Changes to a minibinder against a DUF4160 protein

The target was a DUF4160 domain-containing protein from Bacteroidota.

Target sequence: MPVILRIKGFRFFFYSDEGFEPIHIHIEKAEKRGKIWLEPEYREDYLYGFTVGEVKDIRKIIDENIETLKSAWYEYFK

Starting binder sequence: MSEREFARLFVRLHIRVVVRKARRRGASDAEMRAAAREAIGQFEPDWLRELFGPDVPRTIEQMSRRAIREVRREMQ

All structures and effects on binding described here were computed, and none was measured.

The first candidate, Trp47Ile in binder helix 3, ranked far worse than the starting design, which served as the initial reference. Tryptophan had rested against target Arg6, and with isoleucine the binder could not be placed reliably. The broad ring probably offered a surface that a smaller, branched side chain could not replace.

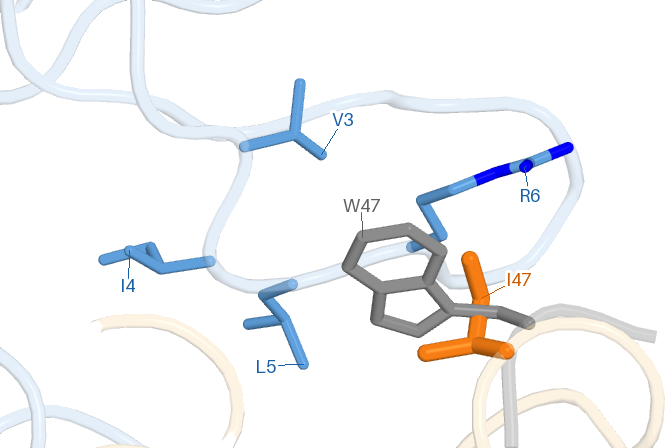
Trp47Ile laid onto the earlier pose, with the old side chain gray, the new one orange and target Val3, Ile4, Leu5 and Arg6 blue. Each close-up shows one of several predicted models, with close polar atoms joined by dashes; the description keeps to bonds found in a majority of the models.

His14Gln/Arg24Glu, in helix 1, was predicted to improve binding and became the reference. Glutamine kept histidine's hydrogen bonds to target Asn65 and Thr68 and added one to the backbone of target Glu64. Position 24 had no lasting target contact before or after, while binder Arg20 gained a salt bridge to target Glu67. This candidate alone could not apportion the benefit.

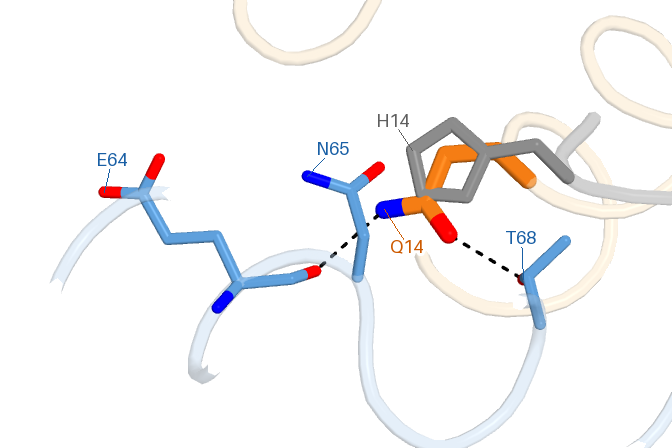
His14Gln beside target Glu64, Asn65 and Thr68.

Gln14His, which restored histidine while keeping binder Glu24, ranked worse. Histidine still hydrogen-bonded to target Thr68, but the bonds to Glu64 and Asn65 disappeared. This supported a contribution from glutamine itself, whose flexible amide may reach these polar partners more easily than a ring.

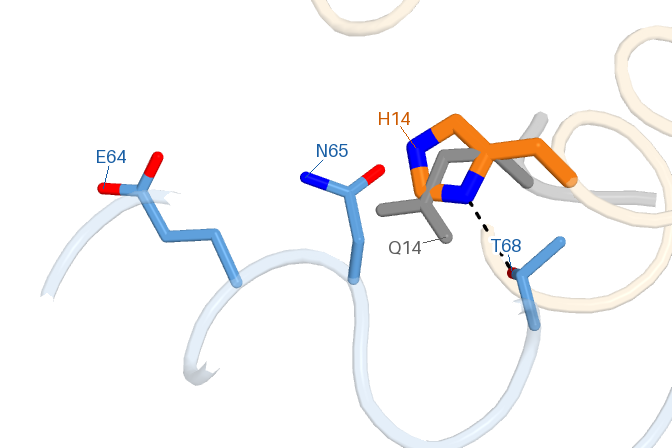
Gln14His beside target Glu64, Asn65 and Thr68.

Ala7Ile/Glu44Asp was predicted to impair binding greatly. In helix 1, isoleucine pressed against target Val3, which alanine had only grazed. In the loop after helix 2, aspartate kept the backbone pairing with target Arg6 but lost glutamate's contact with target Ile7 and its hydrogen bond to the target Gly9 backbone. Either change could have been responsible.

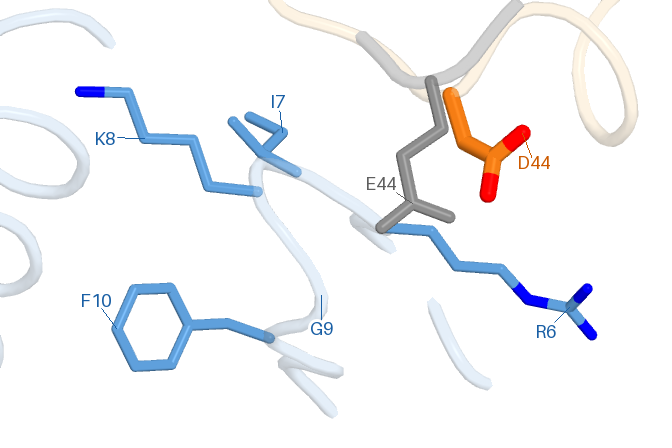
Glu44Asp with target Arg6 through Phe10.

Glu44Val, made alone, ranked far below the reference. The backbone pairing with target Arg6 survived, but the links to target Ile7 and Gly9 did not. Valine has no carboxylate, so it was probably a poor partner for a site offering a positive charge and backbone hydrogen bonds.

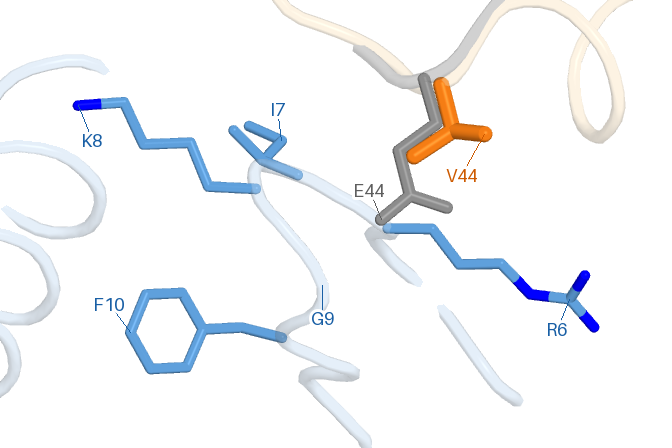
Glu44Val with target Arg6 through Phe10.

With Ala7Thr, predicted binding was much impaired. Threonine added a hydrogen bond to the backbone of target Val3, while binder Leu13 lost touch with target Thr68. These contacts did not explain so large a drop, though there may be little room for a branched side chain here.

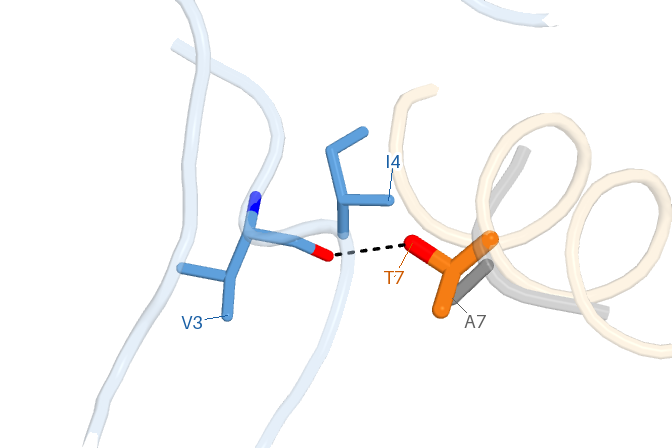
Ala7Thr next to target Val3 and Ile4.

Phe6Ser, in helix 1, ranked worse. The ring had lain against target Ile4, Ala72, Glu75 and Tyr76, whereas serine only brushed Pro2 and Tyr76. A small polar group likely left this largely hydrophobic patch poorly covered.

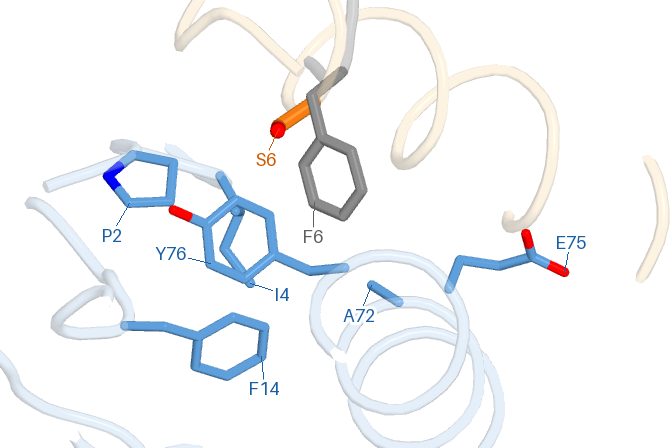
Phe6Ser among target Pro2, Ile4, Ala72, Glu75 and Tyr76.

The loop change Phe43Met ranked better and was carried forward. Methionine stayed against target Leu5 and gave up target Ile7, while neighboring binder Glu44 gained a salt bridge to target Arg6. A flexible hydrophobic chain may have let the loop settle more favorably.

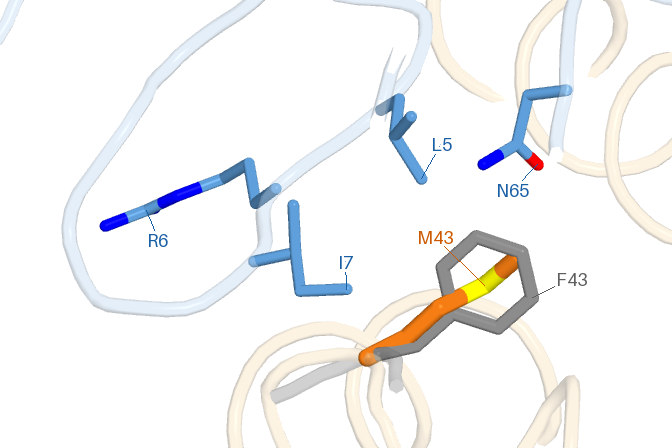
Phe43Met near target Leu5, Arg6, Ile7 and Asn65.

Glu44Tyr ranked far worse than this new reference. Glutamate had engaged target Arg6, Ile7 and Gly9, but the tyrosine candidate yielded no dependable binding arrangement. Lost charge, added bulk or both could have been the cause.

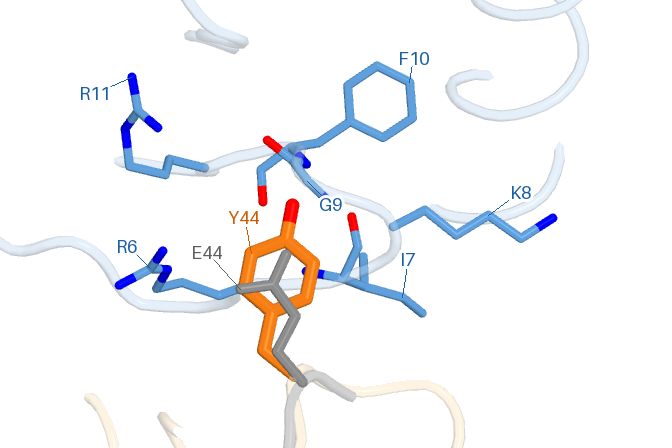
Glu44Tyr laid onto the earlier pose, with target Arg6 through Arg11.

A large predicted impairment followed Phe10Arg in helix 1. Phenylalanine had spanned the target's strand residues Ile4 and Leu5 and its helix residues Thr68, Leu69 and Ala72. Arginine retained only Ile4 and Ala72 of these and formed hydrogen bonds to target Ser71. Those bonds apparently could not repay the cost of putting a charge into a hydrophobic site.

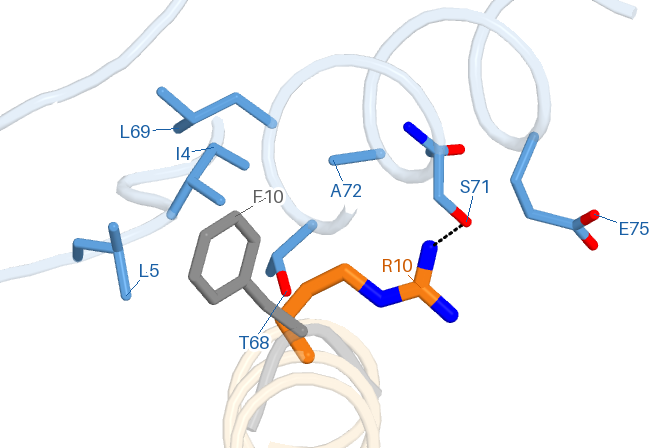
Phe10Arg among target Ile4, Leu5, Thr68, Leu69, Ser71 and Ala72.

Met43Glu was predicted to impair binding. Glutamate touched target Ile7 as well as Leu5, but binder Gln14 lost its hydrogen bonds to target Glu64 and Thr68. A carboxylate probably suited these nonpolar neighbors less well than methionine, despite the wider contact.

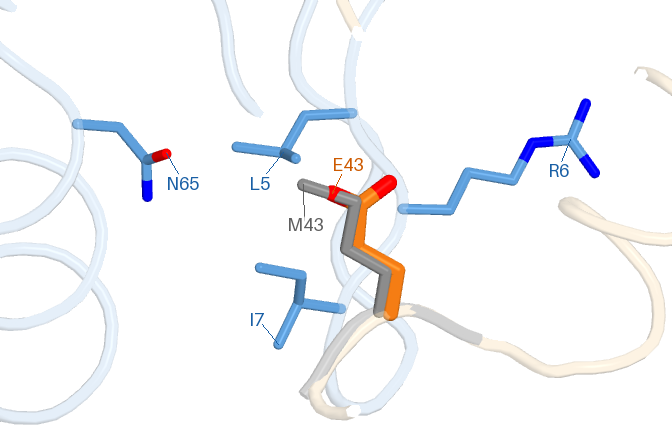
Met43Glu near target Leu5, Arg6, Ile7 and Asn65.

Phe6Met ranked better, joining Gln14, Glu24 and Met43 in the reference. Methionine preserved the contacts with target Pro2, Ile4, Ala72 and Tyr76 and dropped the one with Glu75. Nearby, binder Phe10 exchanged target Ala72 for Asn65, and binder Glu3 settled against target Val3. The pliable side chain may have fitted the hydrophobic patch more comfortably than a rigid ring.

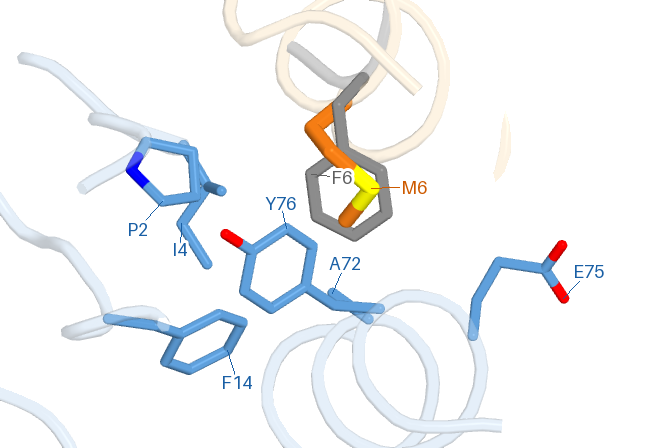
Phe6Met among target Pro2, Ile4, Ala72, Glu75 and Tyr76.

The candidate carrying Met6Phe/Glu44Phe ranked far worse. Its position on the target was too uncertain to assign contacts. Since the previous reference had accommodated binder Phe6, the likelier cause was replacing the acidic partner of target Arg6 with an aromatic ring, as in Glu44Tyr.

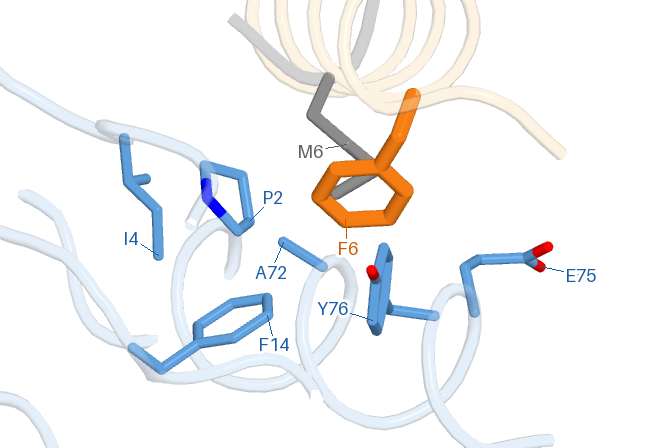
Met6Phe with target Pro2, Ile4, Ala72, Glu75 and Tyr76.

Glu3Ala/Val17Thr, both in helix 1, impaired predicted binding. Alanine still met target Pro2 but lost glutamate's contact with target Val3 and the hydrogen bond to its backbone. Threonine touched target Glu67 just as valine had, while binder Met6 lost target Ile4. The contacts pointed toward position 3, but neither change was tested alone.

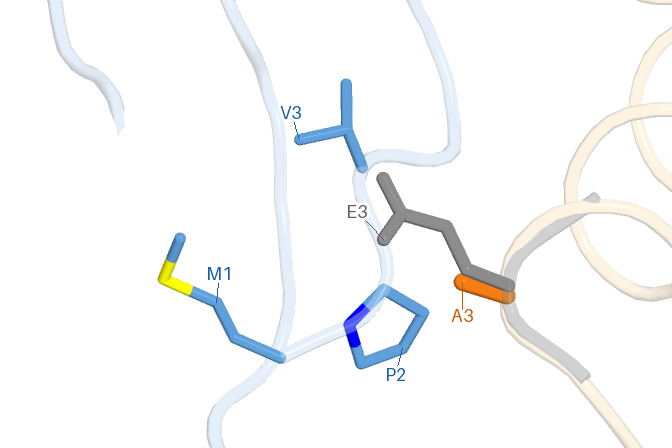
Glu3Ala beside target Met1, Pro2 and Val3.

Met6Gln ranked below the reference. Of methionine's target partners, only Tyr76 remained, with Pro2, Ile4 and Ala72 lost. Because glutamine is similar in length but polar, the result suggested that this position needed hydrophobic character as well as reach.

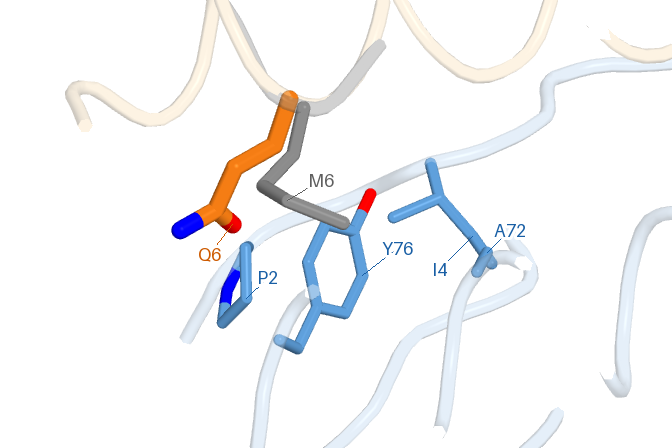
Met6Gln among target Pro2, Ile4, Ala72 and Tyr76.

Met43Phe/Glu44Asp left the ranking essentially unchanged and was not adopted. Phenylalanine reached target Ile7 in addition to Leu5. Aspartate lost target Ile7 and Gly9 but held both the backbone pairing and the salt bridge with target Arg6. The shorter acid was thus tolerated in this setting, hinting that Ala7Ile had contributed to the earlier drop with Ala7Ile/Glu44Asp.

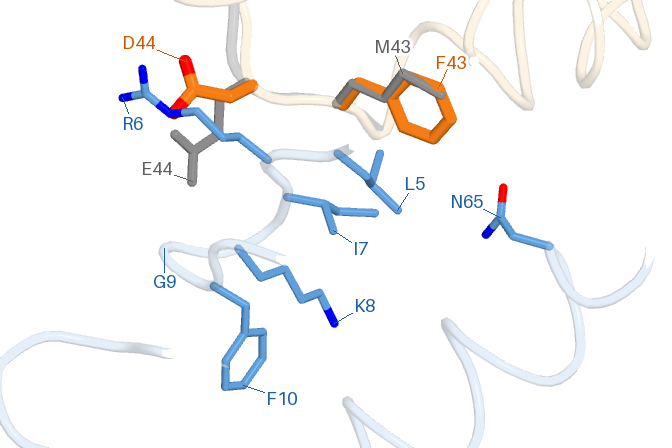
Met43Phe/Glu44Asp with target Leu5 through Phe10 and Asn65.

The best design overall carried Phe6Met/His14Gln/Arg24Glu/Phe43Met. It ranked far better than the start, and its interface was predicted with confidence.

Final binder sequence: MSEREMARLFVRLQIRVVVRKARERGASDAEMRAAAREAIGQMEPDWLRELFGPDVPRTIEQMSRRAIREVRREMQ

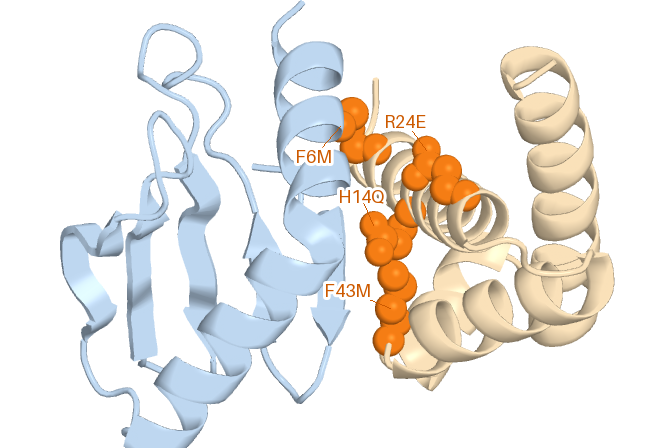
The final complex, with the target pale blue, the binder pale orange and side chains that differ from the start as orange spheres.

The predictions favored a binder whose first helix covered the hydrophobic surface between the target's Ile4 strand and its Leu69 helix. Binder Phe10 and Met6 filled that role, with methionine preferred to phenylalanine at position 6. Beside them, binder Gln14 supplied an amide for target Glu64, Asn65 and Thr68. Binder Glu3 bonded to the target Val3 backbone and binder Arg20 paired with target Glu67, although their individual value was not established.

Along the target's Leu5 to Gly9 stretch, the predictions favored a flexible hydrophobic residue at binder position 43, an acid at 44 facing target Arg6, and tryptophan at 47. They disfavored polar or charged replacements at binder positions 6, 10 and 43, valine or aromatic rings at 44, isoleucine at 47, and branched residues in place of the small alanine at 7.